# Minibinder mutations against an Escherichia coli pyocin knob domain-containing protein

The target is a pyocin knob domain-containing protein from Escherichia coli.

Target sequence: LAASWDASNPQWEPWLRVGHQSESRYYDGDLNDVTSPGIYSVTGKATNGPILDGNGVTVLGILEVLRRFDGVNVWQRYTTAGTGATLKGRTFERVYTGSSWSEWREVYTSYSLPLNLGIGGAVAKLTSLDWQTHDFVPGSLITVRLDNMTNIPEGMDWGVIDGNLINIAVGPSDDSGTGRSMHVWRS

Starting binder sequence: EHYYFWQIDLKSPDDDPKEVIKERMKDKDPGNVKVTEVDGSVYLYRVKKIKDGVEIIEEKKLKSA

All structures and binding outcomes below are computed predictions, not measurements.

## 1. Q7P

Q7P, in the binder's first strand, reduces predicted binding. Neither the candidate nor the incumbent, here the starting design, is placed reliably on the target, so contacts cannot explain the loss. In general, proline suits strands poorly because it lacks a backbone NH.

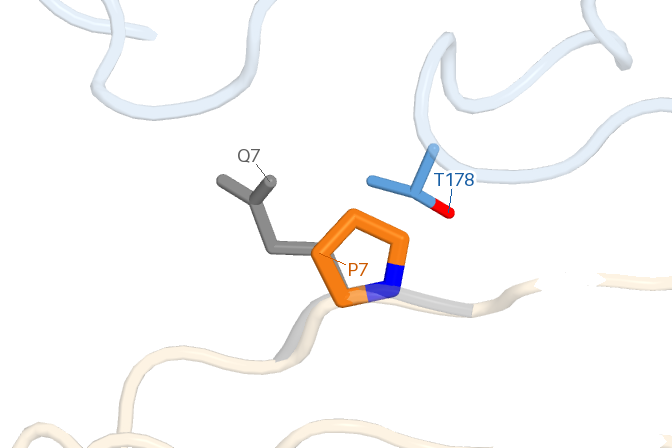
Q7P near target Thr178, with the old binder laid onto the new pose (old side chain gray, new orange, target residues blue). Here and below, any dashes link polar atoms that lie close in one sampled model; only those that persist from model to model count as bonds in the text.

## 2. Y4L+F5L

With Y4L+F5L, predicted binding is essentially unchanged. Two aromatic residues in the binder's first strand become leucines, but the pose remains uncertain and the incumbent stays.

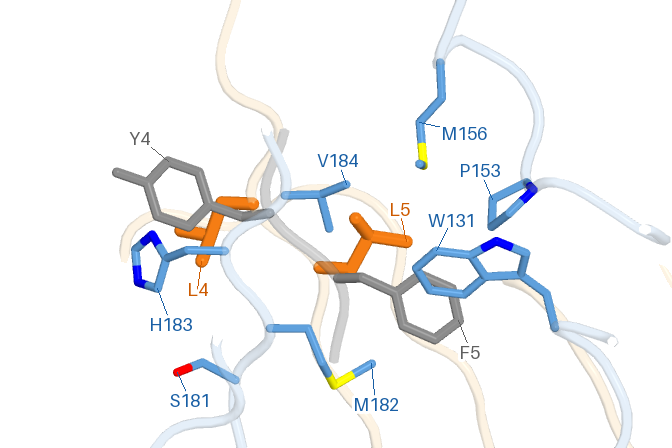
Y4L+F5L with target Trp131, Pro153, Met156 and Ser181 to Val184.

## 3. Y3K+R24N+L44V

Y3K+R24N+L44V makes the binder less likely to bind, by the model. The mutations span its first strand, helix and third strand, and without a dependable pose none can be singled out.

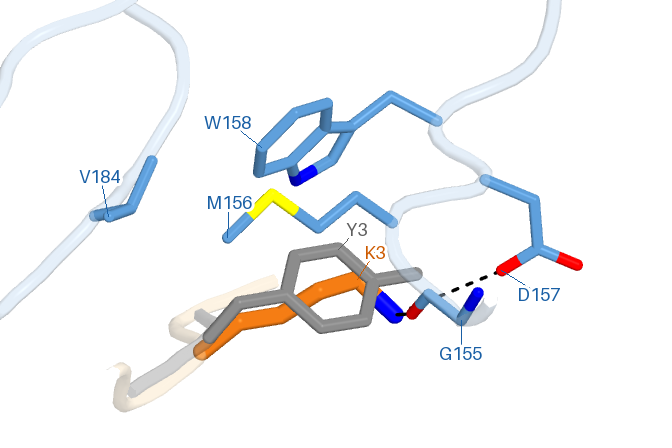
Y3K with target Gly155 to Trp158 and Val184.

## 4. R24T

The modelled interaction gets weaker with R24T. The binder's helix loses a long, positive side chain for a short, β-branched one, though no trustworthy contacts show why this matters.

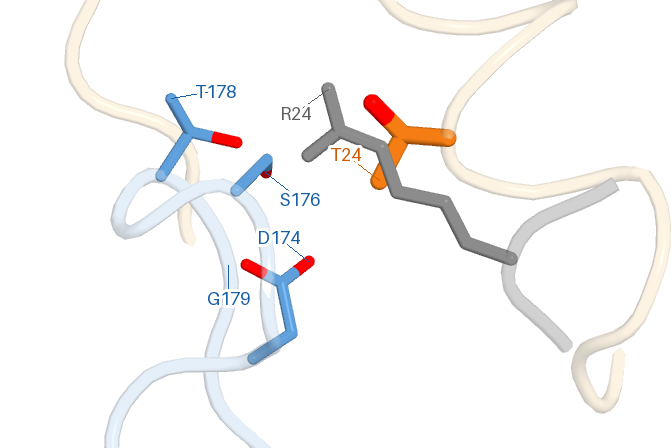
R24T with target Asp174, Ser176, Thr178 and Gly179.

## 5. H2V+F5W

H2V+F5W lowers predicted binding. The binder's first strand trades a polar ring for valine and gains a bulkier aromatic, but the placement is still too uncertain to interpret.

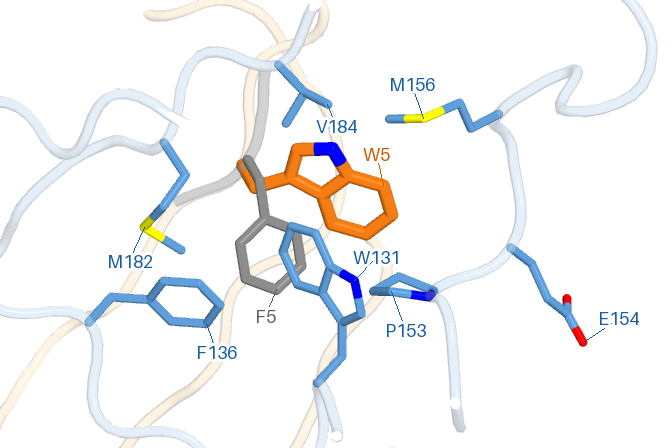
F5W among target Trp131, Phe136, Pro153, Glu154, Met156, Met182 and Val184.

## 6. E1R+Y4H+L44I

E1R+Y4H+L44I leaves predicted binding about level. Reversing the binder's N-terminal side-chain charge, alongside mutations in its first and third strands, yields no settled pose and is not kept.

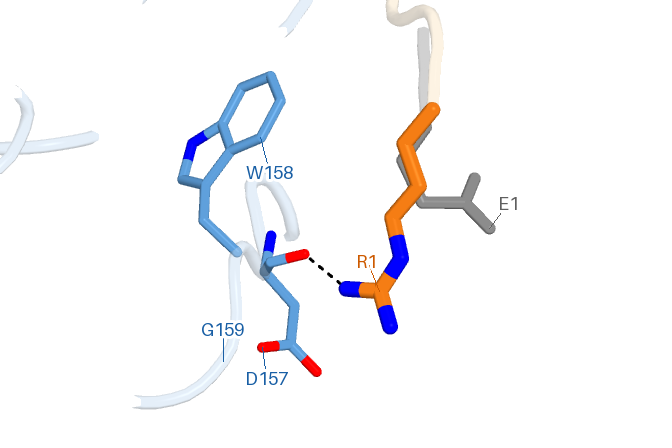
E1R beside target Asp157, Trp158 and Gly159.

## 7. W6F+Q7P+I8V

Under W6F+Q7P+I8V, the modelled interface deteriorates. Again there are no reliable contacts. Proline at binder position 7 was unfavorable alone and may contribute here.

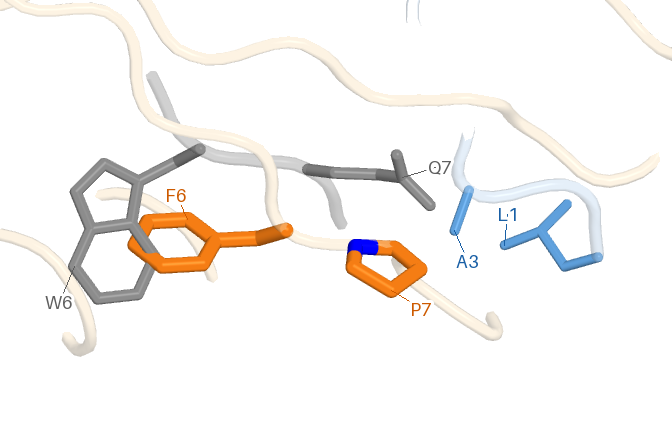
W6F+Q7P with target Leu1 and Ala3, the old binder laid onto the new pose.

## 8. Q7L

Q7L improves predicted binding and becomes the incumbent. Where the Gln7 binder had no clear placement, Leu7 now rests against target Phe136, Arg180 and Met182 and forms a backbone hydrogen bond with Arg180. Leucine probably suits this largely nonpolar patch better than glutamine, while keeping the backbone NH that proline lacks.

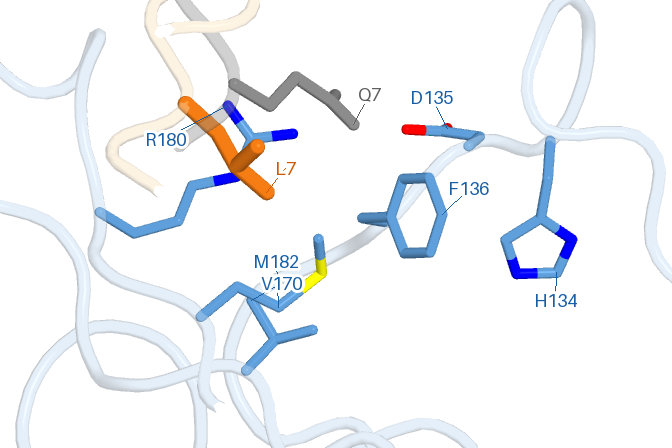
Q7L with target His134, Asp135, Phe136, Val170, Arg180 and Met182.

## 9. F5K

F5K makes the modelled interaction much weaker. In the incumbent, binder Phe5 nestles among target Trp131, Pro153, Met156, Met182 and Val184, pairing its backbone with Met182. With lysine, the binder loses its defined pose, probably because burying a charge in this hydrophobic pocket is costly.

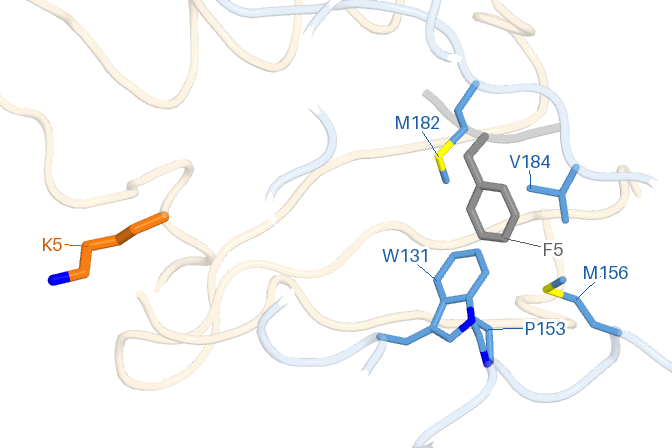
F5K with target Trp131, Pro153, Met156, Met182 and Val184, the variant laid onto the earlier design's pose.

## 10. W6Y+E58I

The modelled interface improves with W6Y+E58I, and both mutations are carried forward. Binder Trp6 lay against target Arg180 and Ser181. Tyr6 keeps those contacts, adds Gly179 and hydrogen-bonds to Asp174. In the binder's fourth strand, Ile58 makes no lasting contact but removes a negative charge near target Glu154.

Either the new hydrogen bond or the relieved repulsion could explain the gain, which comes despite binder Asp9 approaching the like-charged target Asp135.

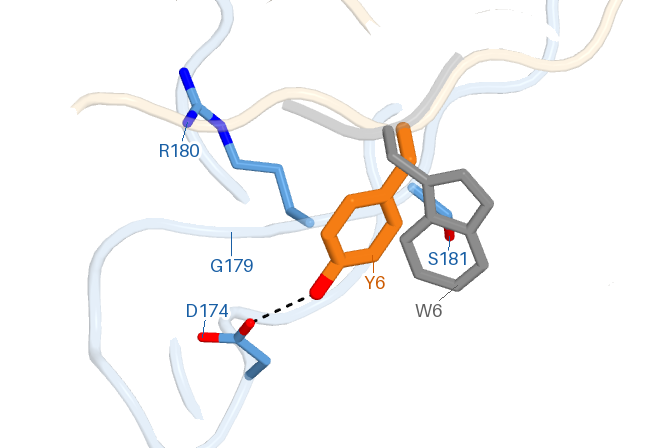
W6Y with target Asp174, Gly179, Arg180 and Ser181.

## 11. L7M

L7M reduces predicted binding, so the binder keeps Leu7. Methionine touches the same target residues, Phe136, Arg180 and Met182, and retains the backbone bond. Binder Asp9 even ceases to crowd target Asp135. The contacts therefore do not explain the loss, although branched, less flexible leucine may fit better.

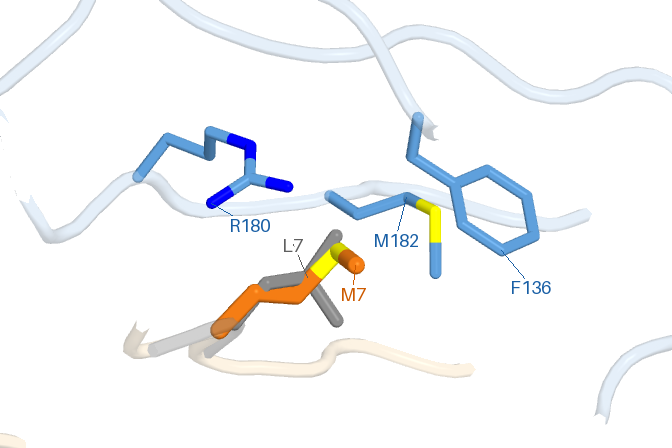
L7M with target Phe136, Arg180 and Met182.

## 12. L44V+K60Q

With L44V+K60Q, the binder is more likely to bind, by the model, and this candidate becomes the incumbent. Binder Val44 meets target Pro153 as leucine did. Binder Lys60 formed a salt bridge with target Glu154, whereas Gln60 hydrogen-bonds to that residue's backbone and lies against both it and Pro153.

Elsewhere, binder Lys34 gains contact with target Phe136, and binder Leu62 with target Trp131 and Pro153. Closer packing may outweigh the lost salt bridge, but neither mutation is tested alone.

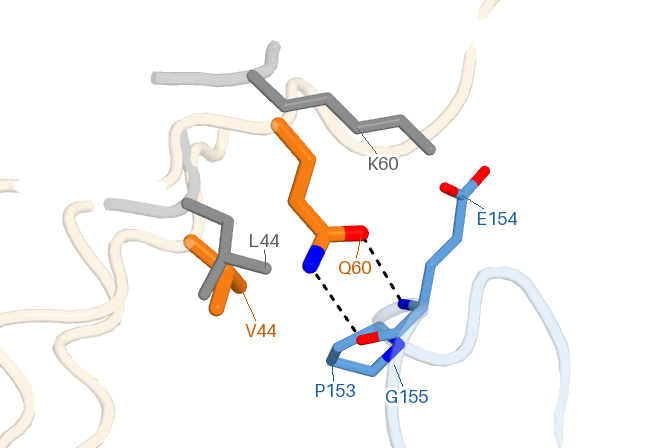
L44V+K60Q with target Pro153, Glu154 and Gly155.

## 13. E1F+Y3H+I58S

The modelled interaction gets stronger with E1F+Y3H+I58S, and all three are retained. Binder Glu1 only grazed the target. Phe1 lies against target Trp158, Ile166, Val184, Trp185 and Arg186, pairing its backbone with Arg186.

Binder His3 preserves tyrosine's contacts with target Met156 and Trp158 and its hydrogen bonds to the Asp157 and Val184 backbones, and now also presses against Asp157. Binder Ser58, like isoleucine, makes no persistent contact, while Leu62 loses touch with target Pro153. The added aromatic packing and backbone pairing are a plausible, though not isolated, source of the gain.

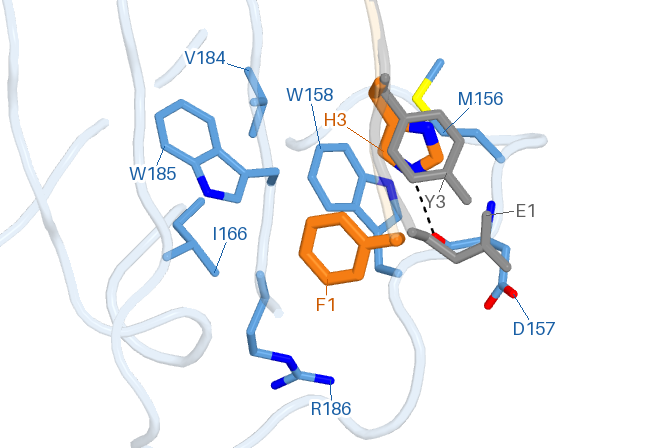
E1F+Y3H with target Met156 to Trp158, Ile166 and Val184 to Arg186.

## 14. Y6L+Q60N+L62H

Predicted binding falls sharply with Y6L+Q60N+L62H, and the incumbent stands. Binder Leu6 loses tyrosine's hydrogen bond to target Asp174 and only brushes Arg180. The shorter binder Asn60 keeps the bond to the target Glu154 backbone but loses the packing there and at Pro153. Binder loop residue 62, now histidine, leaves target Trp131 for Asn151 and Pro153, bonding to the Asn151 backbone.

A new salt bridge from binder Arg24 to target Asp174 and a hydrogen bond from the binder Lys63 backbone to target Gln132 do not compensate. The combined loss of packing may be responsible.

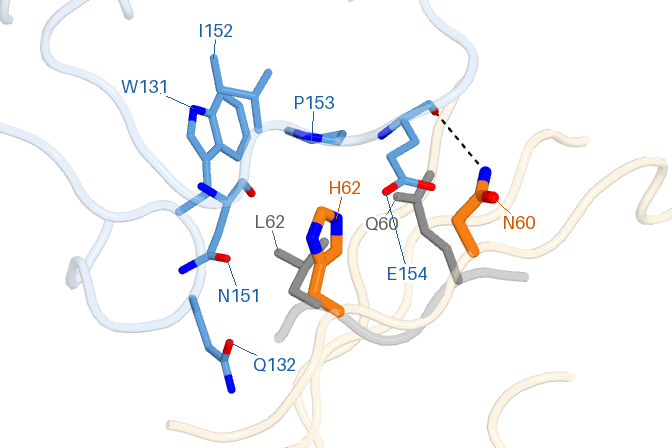
Q60N+L62H with target Trp131, Gln132 and Asn151 to Glu154.

## 15. D15E+R24K

D15E+R24K makes no appreciable difference to predicted binding and is not adopted. Binder loop position 15 has no consistent target contact with either acid. Binder Lys24 keeps arginine's hydrogen bonds to target Ser176 and Thr178 and adds a salt bridge to Asp174, while binder Tyr6 regains contact with target Ser181. These additions may be too exposed to solvent to help.

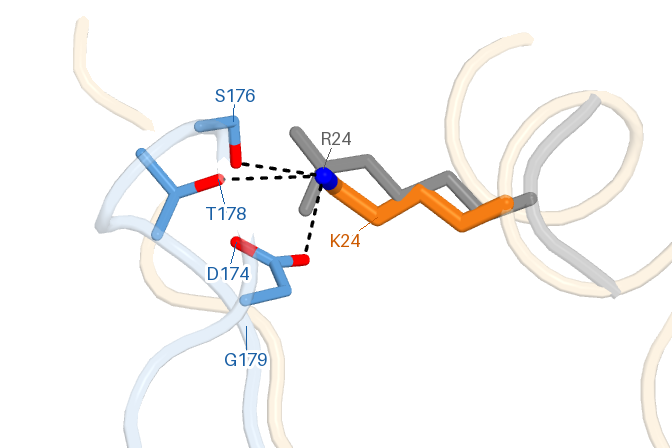
R24K with target Asp174, Ser176, Thr178 and Gly179.

## Final design

The best design is candidate 13, which differs from the start by E1F+Y3H+W6Y+Q7L+L44V+E58S+K60Q. It is far more likely to bind, by the model, and its interface is predicted with confidence.

Final binder sequence: FHHYFYLIDLKSPDDDPKEVIKERMKDKDPGNVKVTEVDGSVYVYRVKKIKDGVEIISEQKLKSA

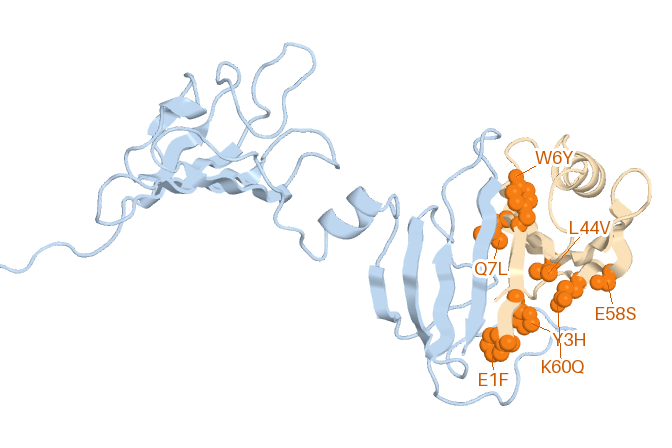
The final complex, with the target pale blue, the binder pale orange and side chains that differ from the start as orange spheres.

## What the target wants from a binder

The predictions favor a binder strand that pairs with the target's Arg180 to Arg186 strand through the backbones of binder positions 1, 3, 5 and 7. The clearest side-chain preferences are Leu7, against target Phe136 and Met182, and a nonpolar residue such as Phe5 in the pocket around target Trp131 and Met156.

With support only from combined mutations, they also favor binder Phe1 beside target Trp158, a ring such as histidine at position 3, and Tyr6 reaching target Asp174. Around that strand, binder Val44 and Gln60 cover target Pro153, Leu62 meets target Trp131, and arginine or lysine at binder position 24 bonds to target Ser176 and Thr178.

The predictions argue against lysine at binder position 5, proline or methionine at 7, simultaneous loss of the packing at 6, 60 and 62, and possibly an acid at 58 near target Glu154. An added salt bridge is no guarantee of better predicted binding.